# A nanobody against a DUF2190 family protein

The target is a DUF2190 family protein, or possibly one domain of it: MAVTHVSYTPAQNVTVKAQGALSASTFVTISADVSGRNPVVKTAAAGNMAFGVPAHDVADGGHVMVYRSGHIVTVAATGSLTAGDIVAAGSNGKAVKLTEGTAPAGVAVSTAADGFVQVALG

The binder starts as this nanobody: EVQLVESGGGLVRAGGSLRLSCAASLRSPSLSIHAMGWFRQDPGKEREFVAAILWAIGDTSYPDSVKGRFTISKDNARNAVYLQMNNLKPEDTAVYYCAVILSGIGINLQWQYWGQGTQVTVSS

A model of the two together, with the target as the first chain:
């Protein structure tokens, strides 16, 4: 009987290896093959499929927990966002209103204010 | 847990330039800077976001009202940020505040600590 292998469950934090420095409150994307058991991520570029949001700042080559779907987190924002807007990863991993493309990262649950927005990660 | 010291304010004619500086002194080695930024406020008005820079990756943010005219930059060695303000307009007149978001305190990432402010006055 074939079964699906589960590397992580929703109740566990996902620890990633950083490719380049990462900032808390920015989106990251998969950037290379897994390193041991750790997905490898970099800061997302505009239009990238978001993997999650790092829990804290980390230097290149460091490890950090990443918040995934099911979390509401603060993300650095570019431009206007209001509650209910579909959010995508923009330049330098910032939350932007999805206006084109097919890579939603979540939904805004707040207005963007003072450079940040709250996002329910999808 | 941090002291912010601003400088560089003053009086300038419309169309002129100013450069603001802000240095952060962290009181504990367990603290680090996540972001620094600038806000401004006229008496009787709401505080307005002006610029921010994320420390780890150097990314900058601006509202439309200053985009293209103001530039935030940082100096990692000095824990300092600068705001280069070009093509100043009378409506840029305000008290400018430096602000910081720290990591290592373990609570919501919000603009937590503020400087005393520096006055910028732009005459017509």
């Amino acid at each position: 009987m074939a079964v699906t292998h589960v590397s992580y469950t929703p109740a566990q934090n996902v620890t990633v290896k950083a490719q380049g420095a990462l900032s808390a409150s920015t989106f990251v994307t998969i950037s290379a093959d897994v390193s041991g058991r750790n997905p490898v991520v970099k800061t997302a570029a505009a239009g990238n499929m978001a993997f999650g949001v790092p829990a804290h700042d980390v230097a290149d080559g460091g490890h950090v927990m990443v918040y995934r779907s099911g979390h509401i987190v603060t993300v650095a924002a570019t431009g206007s966002l209001t509650a209910g807007d579909i959010v995508a990863a923009g330049s330098n991993g910032k939350a932007v209103k999805l206006t084109e493309g097919t890579a939603p990262a979540g939904v805004a649950v707040s207005t963007a204010a003072d450079g940040f927005v709250q996002v329910a990660l999808g | 847990e941090v002291q912010l010291v601003e400088s560089g304010g003053g009086l300038v004619r419309a169309g002129g330039s100013l450069r603001l500086s802000c240095a952060a002194s962290l009181r504990s080695p367990s603290l680090s800077i996540h972001a620094m930024g600038w806000f401004r406020q006229d008496p009787g008005k709401e505080r307005e976001f002006v610029a921010a820079i994320l420390w780890a990756i150097g990314d900058t943010s601006y509202p439309d009202s200053v985009k293209g005219r103001f530039t935030i930059s940082k100096d990692n060695a000095r824990n300092a940020v600068y705001l280069q303000m070009n093509n100043l307009k009378p409506e840029d007149t305000a008290v400018y505040y430096c602000a910081v978001i720290l990591s290592g305190i373990g609570i919501n990432l919000q603009w937590q600590y503020w400087g005393q402010g520096t006055q910028v006055t732009v005459s017509s």

Residues are numbered sequentially along each chain, not by an antibody scheme. Every structure and outcome described here is computed, and none is measured.

In the starting design, CDR2 residues A56 and I57 rest on the target loop A21–S23, with A56 also meeting target D57. H34 in CDR1 lies against target A24 and hydrogen-bonds to D57. Binder D59, T60 and S61 gather around target K94. Framework residues F39, R47 and F49, with I101 and W111 of CDR3, cover target D114–F116. Each mutant is built on and compared with the best design so far, called the template.

## L54F and I101M

This mutant comes out behind in the prediction. In the template, L54 of CDR2 grazes target S23, T26, A76 and F116, while I101 leans on F116. The mutant cannot be placed reliably, so its contacts are unknown. A bulky ring or a more flexible chain may fit poorly here.

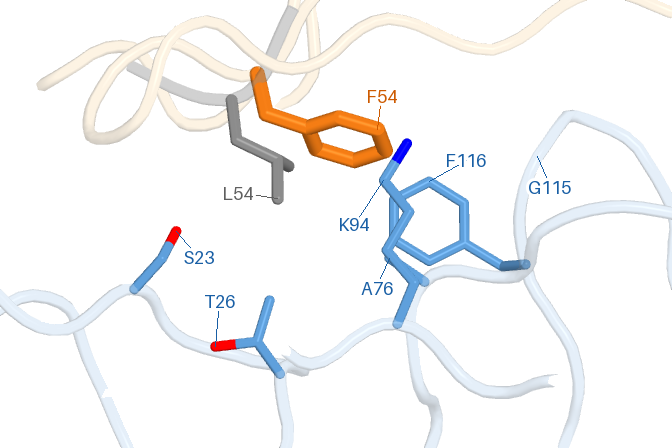
L54F near target S23, T26, A76 and F116, with the old side chain gray, the new one orange and target residues blue. Only one of the repeated predictions is pictured each time, with dashes for its possible hydrogen bonds; a bond that most other predictions lack is treated as absent in the text.

## I57A

With I57A, computed binding drops sharply. Binder I57 lies along target A21, L22 and S23, and the alanine mutant has no convincing bound arrangement. A methyl group probably leaves too much of this largely nonpolar patch uncovered.

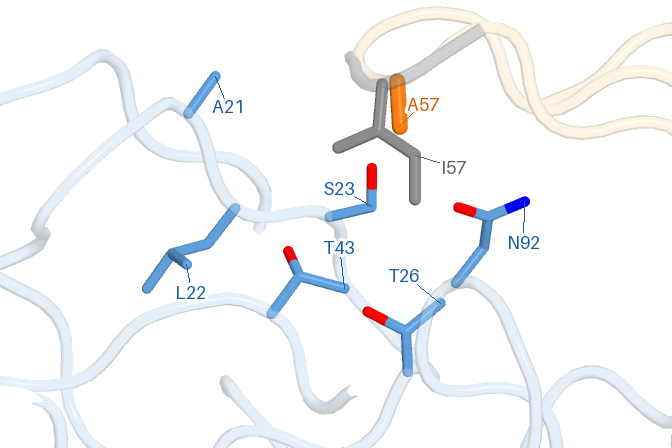
I57A with target A21, L22 and S23.

## D59Y

D59Y is expected to be a weaker binder. Binder D59 accepts a hydrogen bond from target N92 and forms a salt bridge with K94. The mutant's position is uncertain, but tyrosine cannot supply that charge, which plausibly explains the decline.

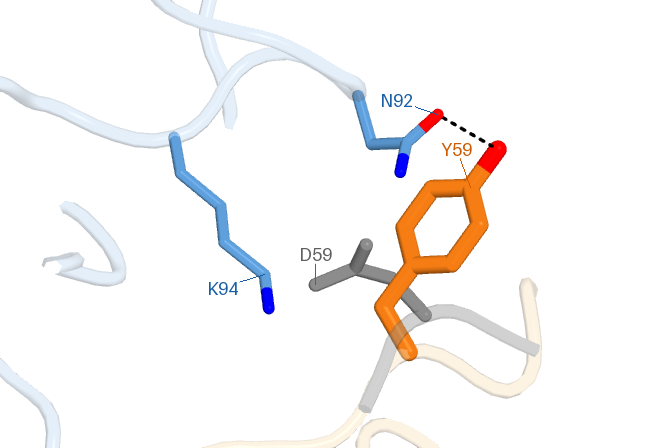
D59Y beside target N92 and K94.

## H34E and A56I

The modelled interface deteriorates badly with this pair, and no dependable placement emerges. Glutamate replaces the histidine bonded to target D57, and could repel that acid. Isoleucine adds bulk where A56 meets target S23 and D57. This mutant alone cannot divide the blame.

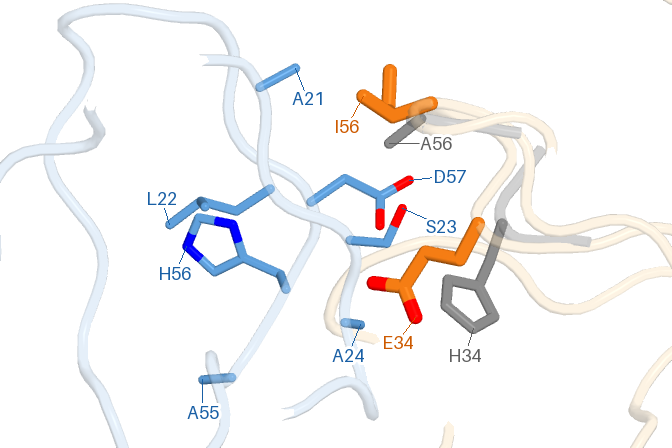
H34E and A56I with target S23, A24 and D57.

## L109G

Computed binding goes up with L109G, which becomes the template. In CDR3, L109 only brushes target S25, and the glycine sits loosely by T74 and F116. Binder S61 meanwhile loses its hydrogen bond to target K94. These contacts do not explain the gain, though glycine may let the loop settle differently.

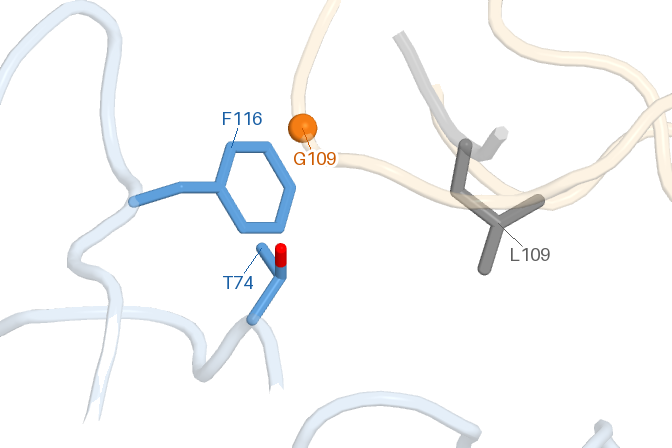
L109G near target T74 and F116, with the old binder laid onto the new pose.

## S103N and I107N

These CDR3 substitutions come out ahead in the prediction, and both are kept. S103 scarcely reaches target D57, whereas the longer asparagine rests against it and forms a hydrogen bond, as suits an amide beside a carboxylate. I107 skims target A24, S25 and T74, and N107 has no persistent partner in this model. The new bond is a plausible cause, but neither substitution is tested alone.

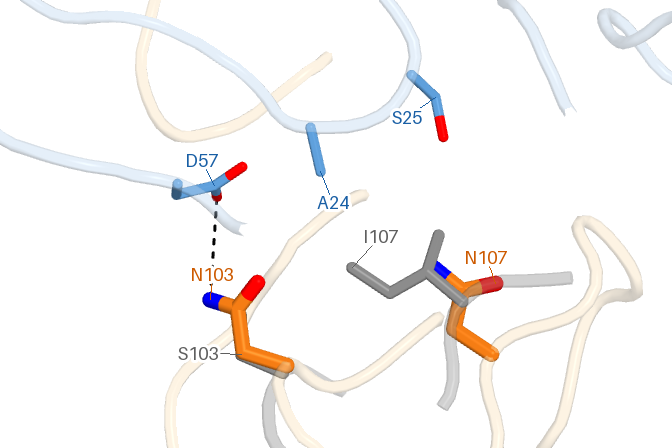
S103N and I107N with target A24, S25 and D57.

## A56I and S61N

This pair gives a better predicted binder and becomes the template. I56 retains the alanine's contacts with target S23 and D57 and extends to A21 and V58, adding nonpolar surface. N61 exchanges the serine's faint contact with target K94 for a hydrogen bond to the backbone of A77. Either could contribute. Since isoleucine is accommodated here, H34E becomes the likelier cause of the earlier decline, although the template has since changed.

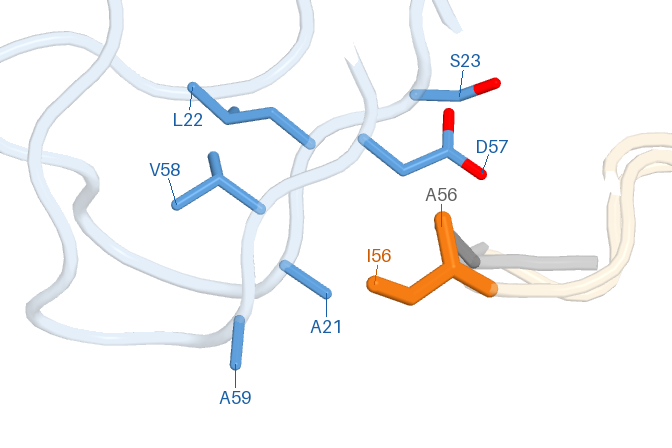
A56I with target A21, S23, D57 and V58.

## D59W and G109P

The mutant falls far behind in the prediction. W59 still touches target N92 but loses both the hydrogen bond and the salt bridge to K94. P109 meets target T74 while stiffening the loop. Proline may share the blame, but the result echoes D59Y and suggests that the carboxylate matters.

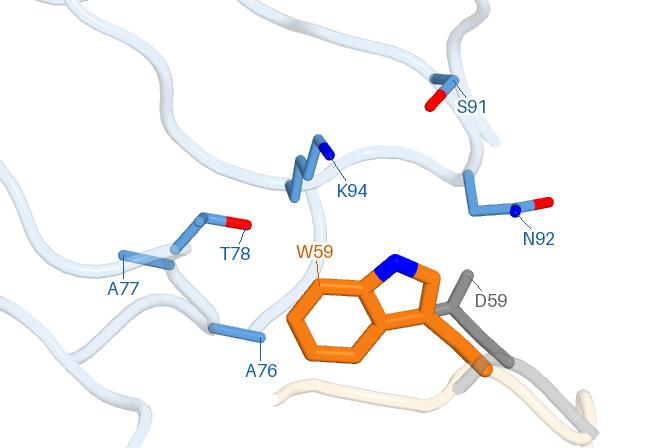
D59W with target S91, N92 and K94.

## I57V and T60I

Together these make a poorer predicted binder. V57 still lies along target A21–S23, and I60 preserves the main-chain hydrogen bond to target K94, so the contacts offer no clear explanation. Valine may cover the patch less fully than isoleucine, consistent with I57A, but T60I could also be responsible.

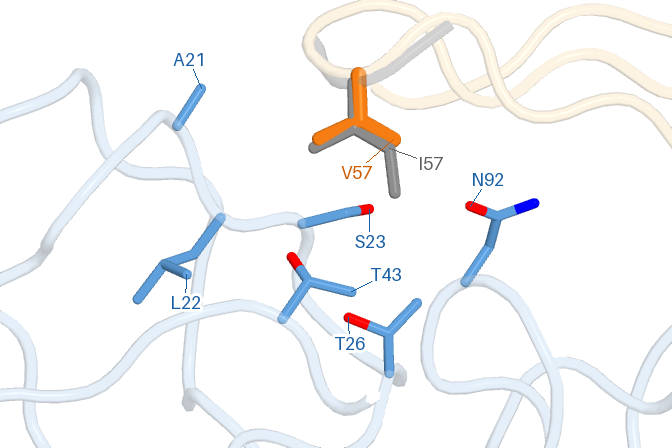
I57V against target A21, L22 and S23.

## H34F and I56F

Computed binding goes down steeply, and the model finds no trustworthy way to seat the mutant. F34 cannot reproduce the histidine's hydrogen bond to target D57, and F56 may be too large for the space by target A21 and V58. The effects cannot be separated, though both replacements of H34 remove a donor to D57.

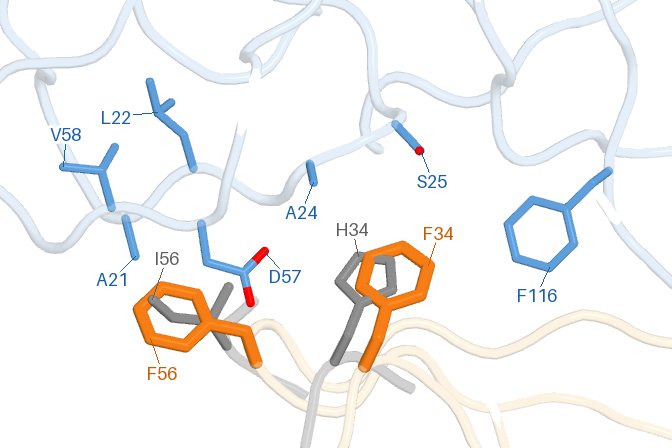
H34F and I56F with target A21, A24, D57 and V58.

## T60L

The modelled interface improves with T60L, and it joins the template. Like threonine, leucine holds target K94 through a backbone hydrogen bond and adds no side-chain contact. The benefit may be indirect: leucine is unbranched at its β-carbon, unlike threonine and isoleucine, and could better suit the local conformation.

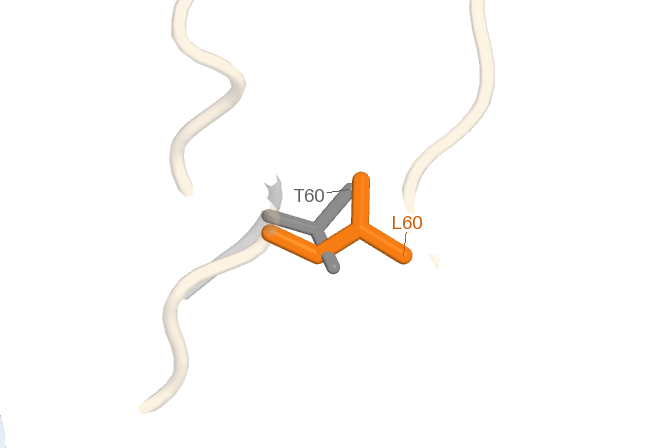
T60L, with no target residue close enough to be drawn.

## N107G and N108P

The prediction is essentially unchanged, so the template stays. Binder N107, which by now hydrogen-bonds to target S25, gives way to a glycine with no lasting contact. P108 sits more closely against target T74 than the asparagine does. The changes may offset each other, or both may matter little.

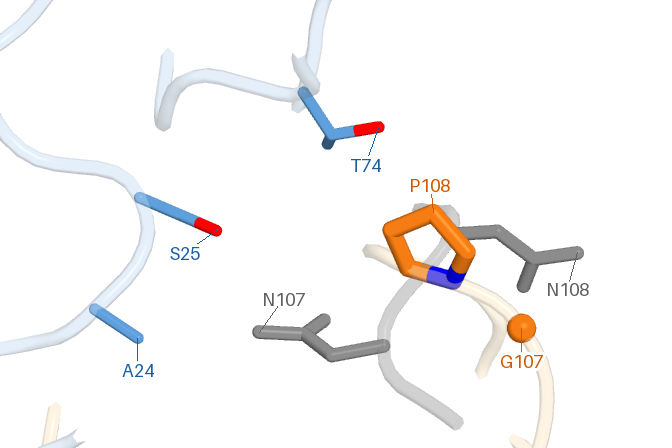
N107G and N108P near target A24, S25 and T74.

## Q110R

Computed binding holds level with Q110R, which is not adopted. Neither side chain at this CDR3 position engages the target consistently, so the added charge apparently finds no partner.

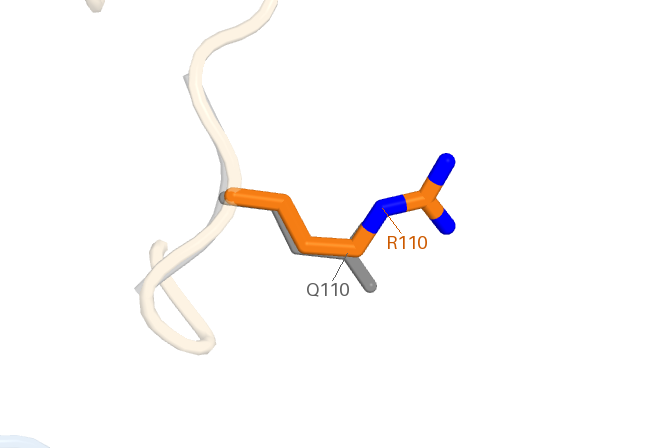
Q110R, with no target residue near enough to show.

## I105P and N108P

This mutant is expected to bind about as well as the template, which is retained. Position 105 stays clear of the target with either residue, and P108 only skims target S25, T74 and F116. Binder N107 gains a hydrogen bond to T74 while N103 loses its bond to D57, perhaps an even trade.

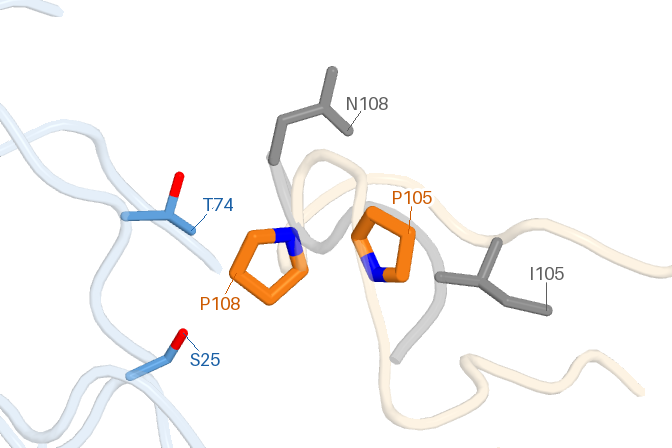
I105P and N108P with target S25 and T74.

## I56L and G109K

These substitutions yield a weaker predicted binder and are dropped. L56 keeps target A21, D57 and V58 but loses S23. K109 leans on target T74, and binder N103 comes away from D57 altogether. Leucine's different branching, a CDR3 shifted by lysine, or both may account for the decline.

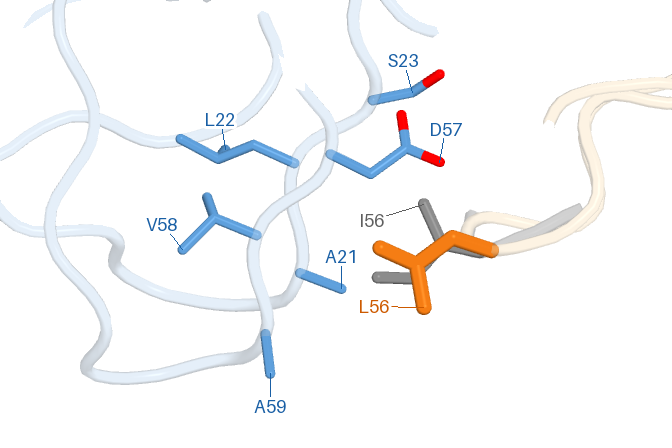
I56L with target A21, S23, D57 and V58.

## The resulting design

The best design carries A56I, T60L, S61N, S103N, I107N and L109G: EVQLVESGGGLVRAGGSLRLSCAASLRSPSLSIHAMGWFRQDPGKEREFVAAILWIIGDLNYPDSVKGRFTISKDNARNAVYLQMNNLKPEDTAVYYCAVILNGIGNNGQWQYWGQGTQVTVSS

It comes out far ahead of the start in the prediction, and its interface is modelled with confidence.

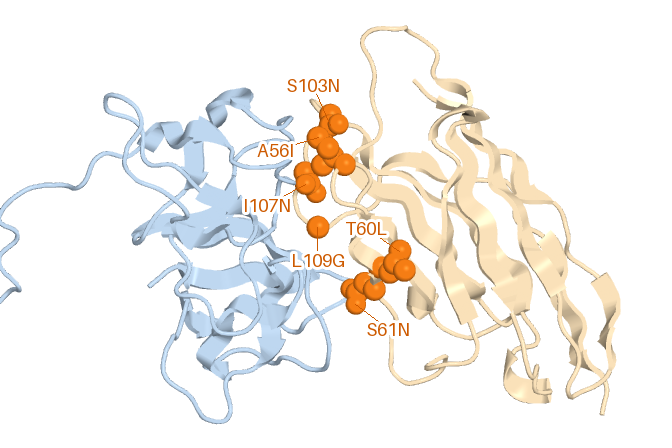
The whole final complex, target pale blue and binder pale orange, with side chains that differ from the start as orange spheres.

## What the predictions favor

Against target A21–S23 and V58, the predictions favor isoleucine at binder positions 56 and 57. Target D57 is best met by hydrogen-bond donors, H34 and N103, and target N92 and K94 by the acidic D59. Alongside, L60 bonds to K94 through its backbone, and N61 reaches the backbone of target A77. Binder F39, F49, I101 and W111 provide nonpolar cover for target D114–F116, although of these only I101 is varied. In CDR3, glycine is preferred at 109, while 105, 107, 108 and 110 appear tolerant.

The clearest things to avoid are alanine at 57 and an aromatic residue at 59. Replacing H34, putting phenylalanine at 54 or 56, and restoring bulk at 109 also look unfavorable, though that evidence comes largely from paired substitutions.